The target is a DUF4352 domain-containing protein from Streptomyces, and the binder is a nanobody; both are numbered sequentially along the chains shown.

Target sequence: MHVRTGIAAVAAVIGALTLTACDTGSTVVDKPKGNAAAEADSGKDATKETKEKSSAPEVAKVGDTLTLKGMEDGSRLDVTVVKVADPAKPADEFTEPDSGKRFVGVQFKLVNTGKAVYNDSPSNGARIADSEGQQFDSTIADITAGPSMSSSLTLKPGAKGLGWIVFEVPKASKIDTVQFTMDSGFADQTGEWKLR

Starting nanobody, the first parent: QVQLQESGGGLVQAGGSLRLSCAASGRTSNVYKYGWFRQAPGTEREFVAAIRVRSGDPYYADSVKGRFTISIDKAKNTVYLQMNSLKPEDTAVYYCAAKADLPGAKSENYWGQGTQVTVSS

Predicted structure:
């Protein structure tokens, strides 16, 4: 009498692959969160401010903070492009740009707003792009603008890091985009700032 | 479109060495970065090392710097992780990863199945 007929209910509900969008390519995060989000939470001027803000399609610029997730659960950074130095002056005659090239420096501030420890080489997740869409990886160089980002950074929850990441680009290139991706570029979300 | 196959894991005594390999196949021409990550039971996956394909520049986590070396043989599309002075805390499943460019400033990750490294004290 006892037949194993009760097992059929499992298949359709699992839809497990609908939960696993993580195998898709990276997503671009370019809407600022920082002070704008905090101001919206104030709620004090909601009536007036609501009318003005609902149609603001702006993207992140220098000074703006983007919230990015890492690969691990609870891995999250607030990432700010603080400054750009273009051109950036080499601090060391051994790391001067090649003939026909220049350095561009980008100062990043990373705040661990997640629950996991962040352990990474942040420069390996940074790229810049020119107006023609050509992308450039970082290079190892010290510049006079300030201290370099650590090549091996550990941030416990609540900790922050600040430093310059340097890029070598053709002198004629017009650099207009900065990107950052957590976990040496292997995280799913890429932050993007326009330099216009 | 990129397949990654790790090999070279195994059991080794503390202080010993192992060399991991990651053979990449498929549409590897857009891969610009390879990496090694590891995960021990009851822990989250952590970054170990990465290498940029074009420049060959390596990057390391603090916990392995000076003991591990990442390298690439571009002709074979194979990435290596030389692990020296192994410690029990290096025991984990090691995963190879590849990151490939896509149109529109997008990118895509590929992962291997992992290879077990066990370091006995």
């Amino acid at each position: 009498m006892h037949v194993r007929t009760g097992i059929a209910a499992v298949a359709a509900v699992i839809g497990a692959l609908t939960l696993t969008a993580c195998d898709t390519g990276s997503t671009v995060v370019d809407k600022p969160k920082g002070n704008a989000a905090a101001e919206a939470d104030s709620g004090k001027d909601a009536t007036k401010e609501t009318k003005e803000k609902s149609s603001a399609p702006e993207v992140a610029k220098v000074g703006d903070t983007l919230t990015l997730k890492g690969m691990e659960d609870g891995s999250r950074l607030d990432v700010t492009v603080v400054k750009v130095a273009d051109p950036a002056k080499p601090a060391d005659e051994f790391t001067e740009p090649d003939s026909g090239k220049r350095f561009v420096g980008v100062q990043f501030k990373l705040v661990n707003t997640g629950k996991a420890v962040y352990n990474d080489s942040p420069s390996n997740g940074a790229r810049i792009a020119d107006s023609e869409g050509q992308q450039f990886d970082s290079t190892i160089a010290d510049i006079t603008a300030g201290p370099s980002m650590s090549s091996s950074l550990t941030l416990k929850p609540g900790a922050k890091g600040l430093g310059w990441i340097v890029f070598e680009v053709p002198k004629a290139s017009k650099i207009d985009t900065v990107q950052f991706t957590m976990d040496s570029g292997f995280a799913d979300q890429t932050g993007e700032w326009k330099l216009r | 479109q990129v397949q990654l196959q790790e090999s070279g894991g195994g059991l080794v005594q503390a202080g010993g060495s192992l060399r991991l390999s990651c053979a990449a196949s498929g549409r590897t021409s857009n891969v610009y970065k390879y990496g090694w990550f590891r995960q021990a039971p009851g822990t989250e996956r952590e970054f170990v090392a990465a290498i940029r394909v074009r420049s060959g520049d390596p990057y390391y986590a603090d916990s392995v710097k000076g003991r591990f070396t990442i390298s690439i043989d571009k002709a074979k599309n194979t990435v290596y992780l030389q692990m020296n002075s192994l410690k029990p805390e290096d025991t984990a499943v090691y995963y190879c990863a590849a990151k490939a460019d896509l149109p529109g400033a997008k990118s895509e990750n590929y992962w291997g199945q992992g290879t077990q490294v066990t370091v006995s004290s």

All structures and binding outcomes here are computed, not measured, so treat them as model predictions and not as experimental findings.

## Design 1: G35A/R52K/Y59R

This design changes one CDR1 residue and two CDR2 residues, and predicted affinity stays about level, so the parent is kept. In the parent, the binder's Arg52 hydrogen-bonds to the target's Asn124 and Ser138 and lies against Asp137. Lys52 keeps Ser138 and Asp137 but only packs against Asn124. Tyr59 packs on the target's Ser121 and Asn124; Arg59 adds hydrogen bonds to Ser121 and Ser123. Ala35 gains contact with Phe186. The likely reading is that small gains and losses cancel, with positive charge kept at 52.

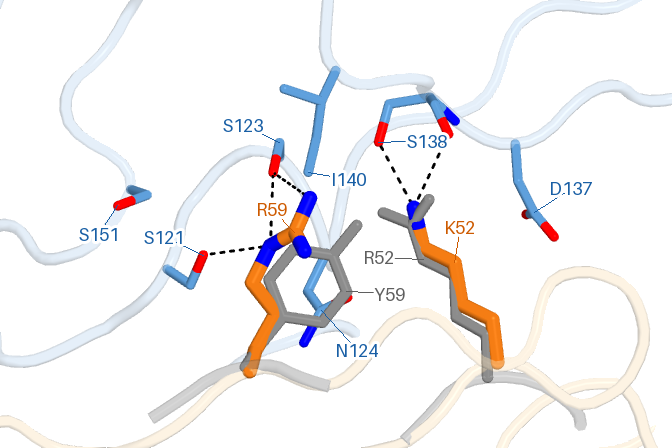
Close-up of R52K and Y59R near the target's Asn124, Asp137 and Ser138, with old side chains gray, new ones orange and target residues blue. Here and below, any dashes link polar atoms that lie close in one sampled model; only those that persist from model to model count as bonds in the text.

## Design 2: E108V

This single change in CDR3 leaves predicted binding essentially where it was, and the parent stays. Glu108 makes only slight contact with the target's Asp23, while Val108 packs on Gly25 instead. Removing a negative charge from beside an aspartate sounds helpful, but Glu108 is probably too loosely engaged here for the swap to matter much.

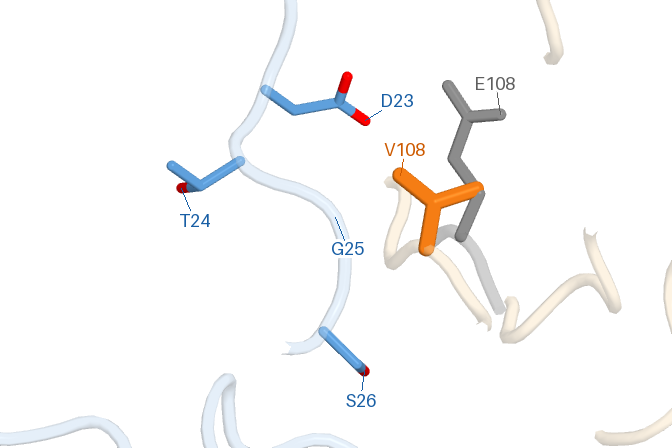
Close-up of E108V near the target's Asp23, Thr24 and Gly25.

## Design 3: K33N/Y59F/D101G

With one change in each CDR, this design is predicted to weaken binding, so the parent carries on. In the parent, Lys33 hydrogen-bonds to the backbone of the target's Asn124 and Ser184, Tyr59 packs on Ser121 and Asn124, and Asp101 forms a salt bridge with Arg127. The model can't place this variant with confidence, so its new contacts can't be read. Gly101 has no charge to offer Arg127, which may contribute, but the three changes can't be separated.

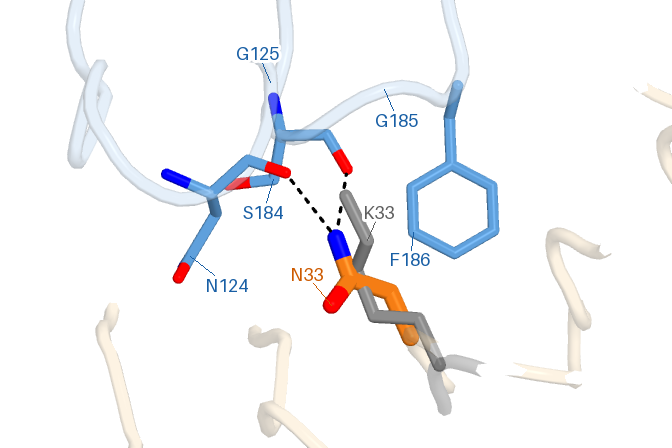
Close-up of K33N near the target's Asn124, Ser184 and Phe186.

## Design 4: Y32H/D101E/N109D

One CDR1 change and two in CDR3 are disfavored by the calculation, and the parent is retained. Tyr32 packs on the target's Arg127, Asp101 pairs with that same arginine, and Asn109 hydrogen-bonds to the backbone of Phe186 while packing on its ring. Again the predicted pose is too uncertain to show what replaces these contacts. Glu101 keeps the negative charge, so charge alone doesn't account for the result; the longer side chain may fit less well, or the fault may lie at 32 or 109.

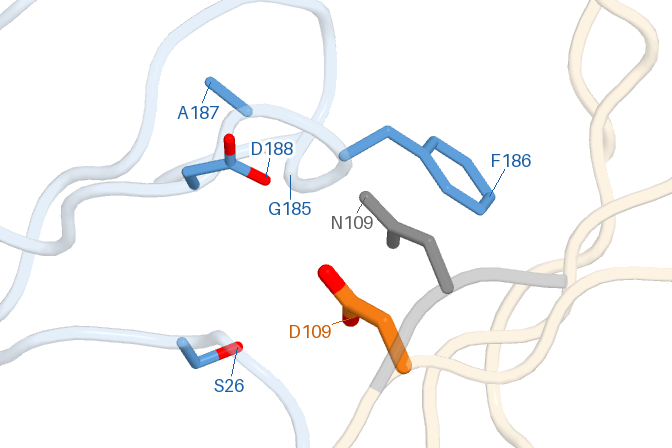
Close-up of N109D near the target's Gly185, Phe186 and Ala187.

## Design 5: Y32L/Y59N/D101A

Predicted affinity falls for this trio, and the parent remains in place. The changes fall on the Arg127 contacts of Tyr32 and Asp101, and on Tyr59's packing against the target's Ser121 and Asn124. No reliable pose emerges for the variant. Leu32 and Ala101 are both uncharged and nonpolar, so one plausible factor is that Arg127 loses its charged partner. How much Asn59 adds is unknown.

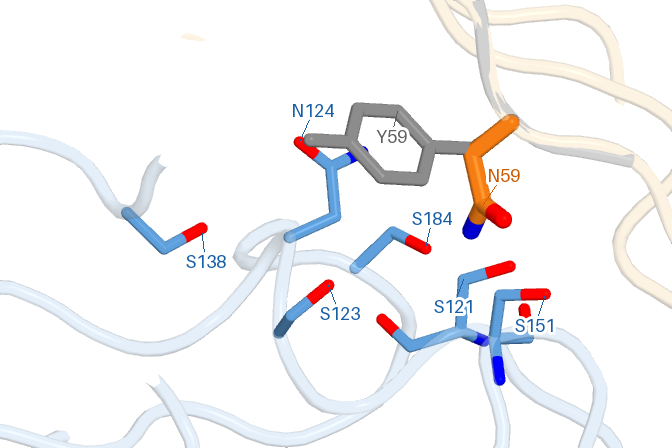
Close-up of Y59N, laid onto the parent's pose, near the target's Ser121, Asn124 and Ser138.

## Design 6: R52F

This lone CDR2 change is predicted to strengthen binding, and it becomes the new parent. Arg52 gives up its hydrogen bonds to the target's Asn124 and Ser138, yet Phe52 still packs on Asn124 and Asp137. Elsewhere, Arg45 gains a hydrogen bond from its backbone to Glu72, and Glu108 picks up a hydrogen bond to Thr24. As this is the only change, the gain belongs to it. The flat aromatic ring probably packs well enough to repay the lost polar contacts.

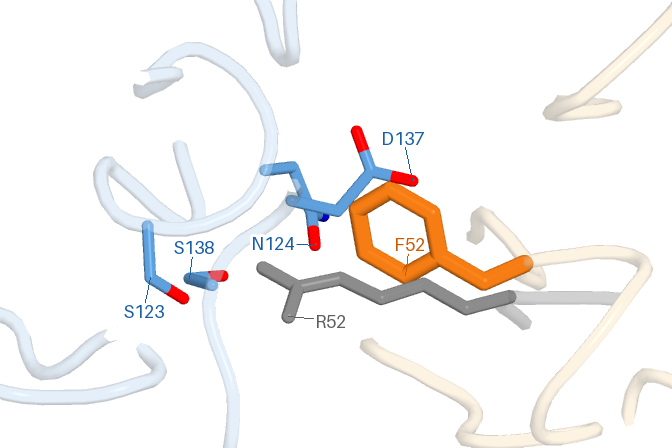
Close-up of R52F near the target's Asn124, Asp137 and Ser138.

## Design 7: A98G/E108V

Two CDR3 changes together are favored by the calculation, and both are carried forward. Residue 98 has only marginal contact with the target's Phe186, before and after. Val108 gives up Glu108's hydrogen bond to Thr24 and packs on Gly25, while Arg45 loses its backbone hydrogen bond to Glu72. The listed contacts therefore don't explain the improvement. Relief of negative charge near Asp23 is possible, though E108V alone made no difference in the earlier parent.

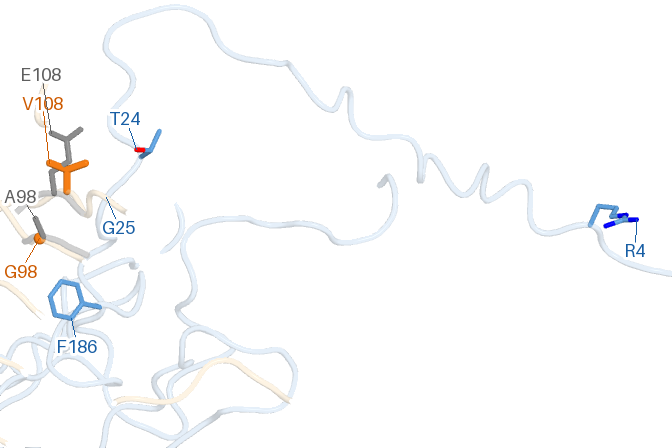
Close-up of A98G and E108V near the target's Thr24, Gly25 and Phe186.

## Design 8: Y32R/Y59F/S107E

This trio, one change per CDR, is predicted to stabilize the complex and becomes the parent. Arg32 still packs on the target's Arg127, an uncomfortable pairing of like charges, but gains a salt bridge with Asp137. Glu107 trades Ser107's hydrogen bonds with Ser26 for a salt bridge with Arg127. Phe59 keeps the packing on Ser121 and Asn124 but loses Tyr59's hydrogen bond to Ser138. The new salt bridges are the likeliest source of the gain, though no change is tested alone.

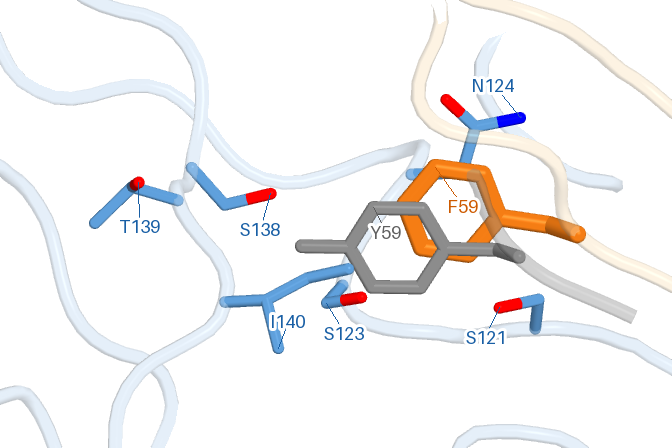
Close-up of Y59F near the target's Ser121, Asn124 and Ser138.

## Design 9: K99Y/E107Q/V108M

Three neighboring CDR3 changes send predicted affinity down sharply, so the parent holds. Lys99 hydrogen-bonds to the backbone of the target's Gly185 and packs on Phe186, Glu107 bridges to Arg127, and Val108 packs on Ala21. The variant has no dependable pose. Gln107 is neutral and can't form a salt bridge with Arg127, which may account for part of the drop; the shares of Tyr99 and Met108 are unknown.

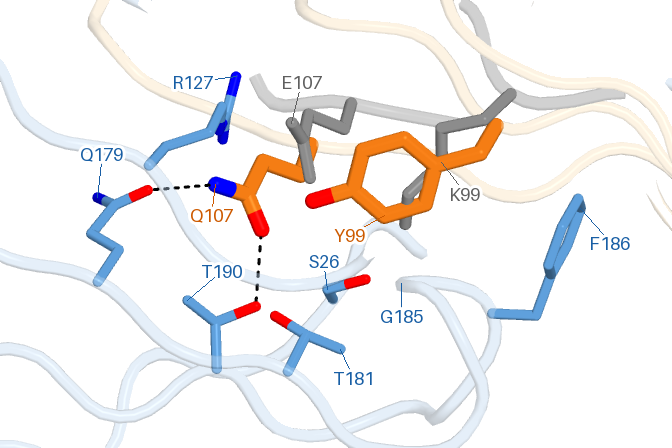
Close-up of K99Y and E107Q near the target's Arg127, Gly185 and Phe186.

## Design 10: R32E/F59N/G98R

This design, with a change in each CDR, is predicted to weaken binding severely, and the parent is kept. Glu32 now forms a salt bridge with the target's Arg127 but sits near Asp137, a like charge. Asn59 gains hydrogen bonds to Ser121 and Asn124, and Arg98 still has little contact with Phe186. The binder also shifts, and Tyr60 loses its backbone hydrogen bond to Ser152. Repulsion between Glu32 and Asp137 may contribute, but several new contacts look favorable and don't explain so large a fall.

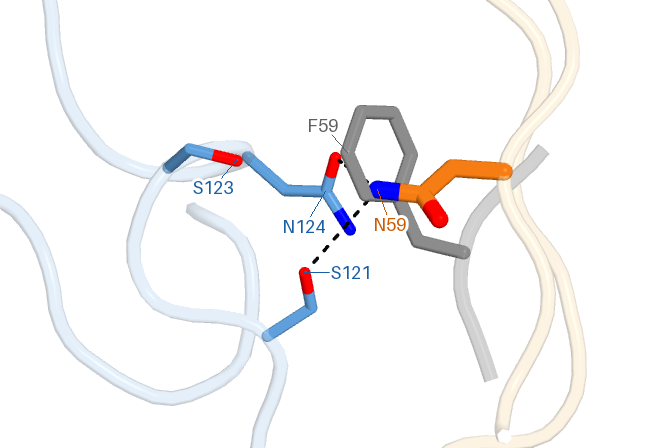
Close-up of F59N near the target's Ser121, Ser123 and Asn124.

## Design 11: F59T

Changing only this CDR2 residue raises predicted affinity, and Thr59 enters the parent. Phe59 packs on the target's Ser121 and Asn124. Thr59 stays packed on Ser121 and replaces the contact with Asn124 by a hydrogen bond. A small side chain with a hydroxyl plausibly suits this polar patch better than a greasy ring does.

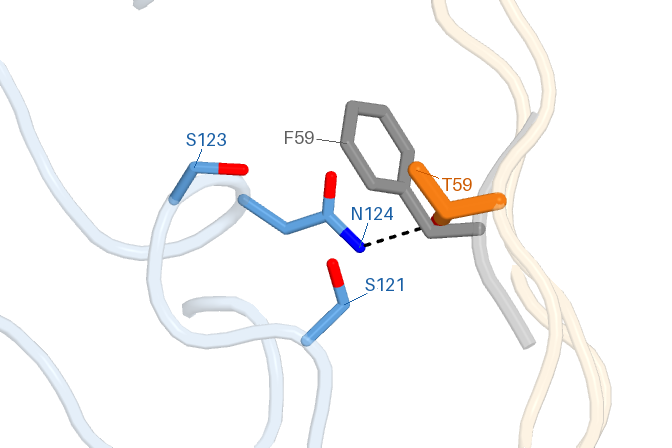
Close-up of F59T near the target's Ser121, Ser123 and Asn124.

## Design 12: A50T/T59I/G98L

Two CDR2 changes and one in CDR3 are strongly disfavored by the calculation, leaving the parent unchanged. Thr50 gains a hydrogen bond to the target's Asn124, but Ile59 loses the one Thr59 made there, along with its packing on Ser121. Leu98 adds little at Phe186, and Tyr60's backbone hydrogen bond to Ser152 disappears. Ile59 can't hydrogen-bond through its side chain, a likely handicap beside these polar residues, though the trio doesn't isolate it.

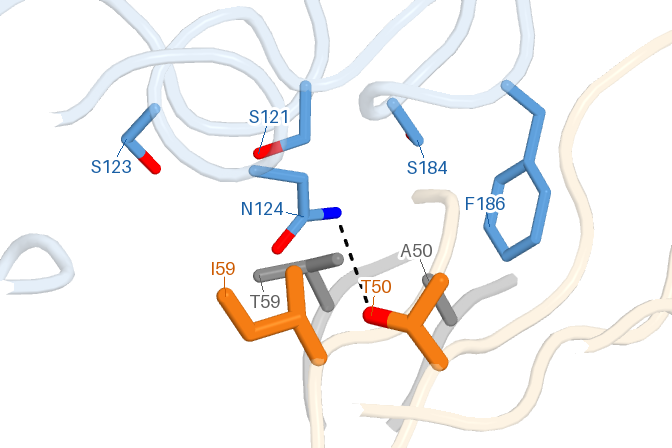
Close-up of A50T and T59I near the target's Ser121, Asn124 and Ser184.

## Design 13: R54K/P58A/V108K

Predicted affinity increases with these two CDR2 changes and one CDR3 change, and the trio becomes the parent. Residues 54 and 58 have no steady target contact in either version. Val108 packs on the target's Asp23, whereas Lys108 has only slight contact with it. The contacts alone don't explain the gain. A positive charge near Asp23 may help through longer-range attraction, but the other two changes can't be ruled out.

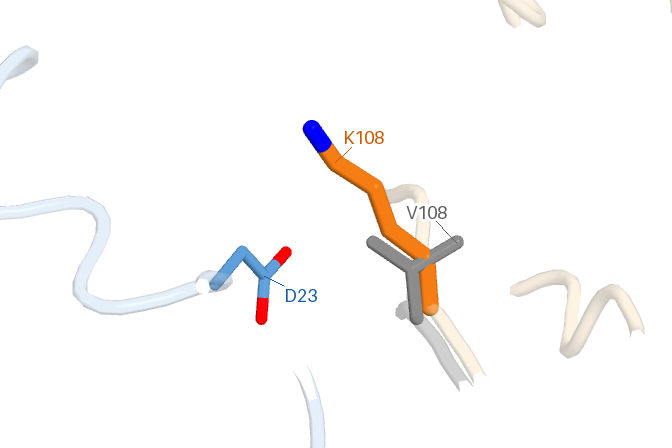
Close-up of V108K near the target's Asp23.

## Design 14: N109W

This single CDR3 change is predicted to destabilize the complex badly, so the parent stays. Asn109 hydrogen-bonds to the backbone of the target's Phe186 and packs on the same residue. Trp109 yields no trustworthy pose, so its own contacts are unknown. The bulky indole probably doesn't fit where the compact, polar asparagine does; here the loss clearly belongs to position 109.

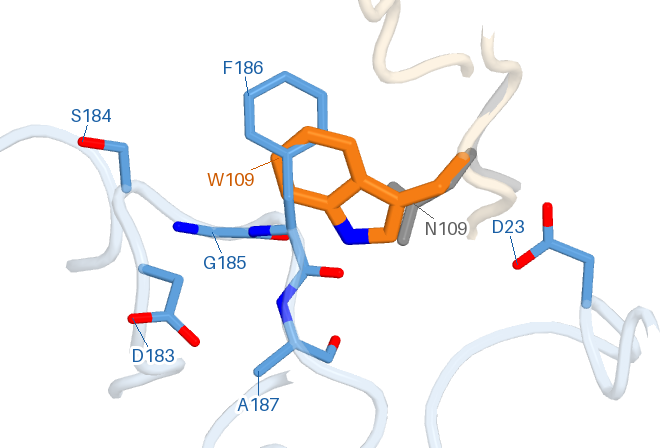
Close-up of N109W, laid onto the parent's pose, near the target's Gly185, Phe186 and Ala187.

## Design 15: T59F/G98V/K99Y

One CDR2 change and two in CDR3 bring a steep predicted loss of affinity, and the parent is retained. Thr59 hydrogen-bonds to the target's Ser121 and Asn124, and Lys99 to the backbone of Gly185 while packing on Phe186. The model finds no convincing placement for the variant. Phe59 lacks a hydrogen-bonding group, which fits the gain seen for the reverse change, but Val98 and Tyr99 may matter as much.

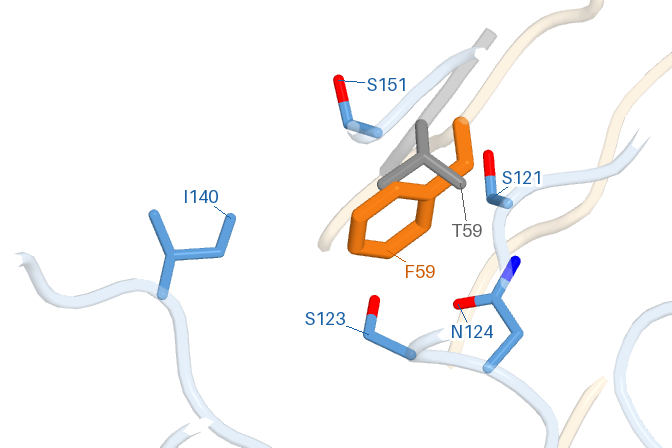
Close-up of T59F near the target's Ser121, Asn124 and Ile140.

## Design 16: R32Q/G35S/G98E

With two CDR1 changes and one in CDR3, this design is predicted to bind less well than the parent, which is kept. Gln32 still packs on the target's Arg127 and Asp137 but loses the salt bridge with Asp137. Ser35 packs on Phe186, Glu98 has little contact there, and the whole pose shifts. The missing charge at 32 is a reasonable suspect, with the other two changes still in question.

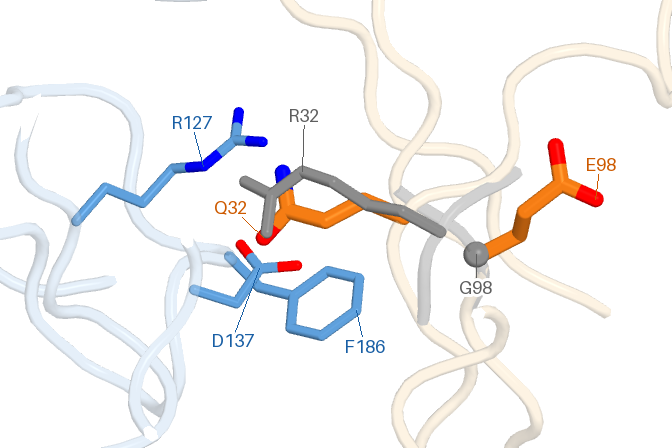
Close-up of R32Q and G98E near the target's Arg127, Asp137 and Phe186.

## Design 17: G35H/D101E/K108H

This CDR1 change and two CDR3 changes are heavily disfavored by the calculation, so the parent stands. Glu101 keeps the salt bridge with the target's Arg127, and His108 makes slight contact with Asp23 and Gly25. His35 packs on Ser184 and Phe186, but the pose shifts: Lys33 loses its packing on Phe186, and Phe37 its packing on Met71 and Asp183. Bulky His35 may be what disturbs the fit, though this trio can't prove it.

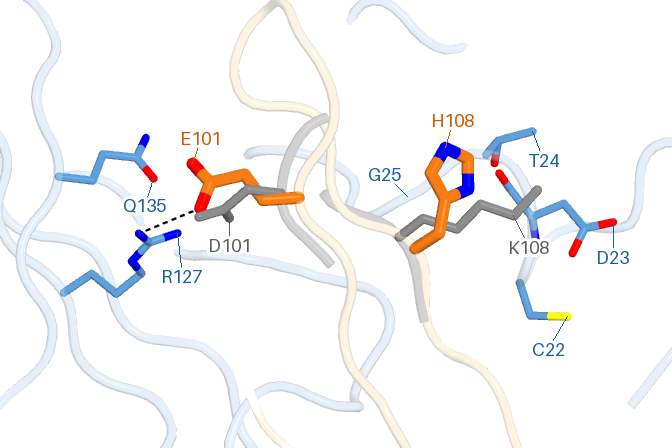
Close-up of D101E and K108H near the target's Asp23, Gly25 and Arg127.

## Where it ends up

The overall best is the parent left by design 13, predicted to bind far more strongly than the starting nanobody: QVQLQESGGGLVQAGGSLRLSCAASGRTSNVRKYGWFRQAPGTEREFVAAIFVKSGDATYADSVKGRFTISIDKAKNTVYLQMNSLKPEDTAVYYCAGKADLPGAKEKNYWGQGTQVTVSS

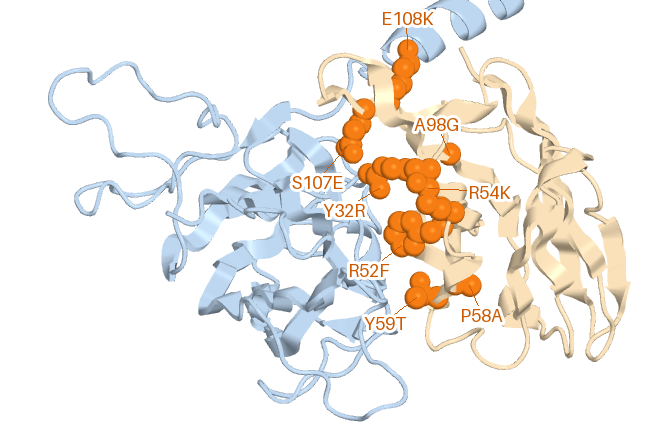
The whole final complex, with the target pale blue, the binder pale orange and the side chains that differ from the start shown as orange spheres.

## What this target wants from a binder

The predictions favor matching the charges around the target's Arg127 and Asp137. Asp101 and Glu107 both pair with Arg127, and every replacement tried at either position sits in a losing group. Asp101 seems particular about more than charge, since Glu101 loses even when it keeps the salt bridge. At 32, arginine, which reaches Asp137, sits in a winning group, while His, Leu, Glu and Gln all sit in losing ones.

In CDR2, the clearest lessons come from single changes: an aromatic Phe52 against Asn124 and Asp137, and a small, hydroxyl-bearing Thr59 beside Ser121 and Asn124. A hydrogen bond at 59 may not be enough, since Asn59 makes them in a group that loses badly.

Around Phe186, keep Asn109 and avoid tryptophan there. Lys33 and Lys99, which reach target backbone, are also best kept, although their replacements were only tested in groups. Gly35 and Gly98 are safest left small: larger residues there never come with a gain, but never appear alone either. Near Asp23, Lys108 is a reasonable choice, with its own contribution still unproven.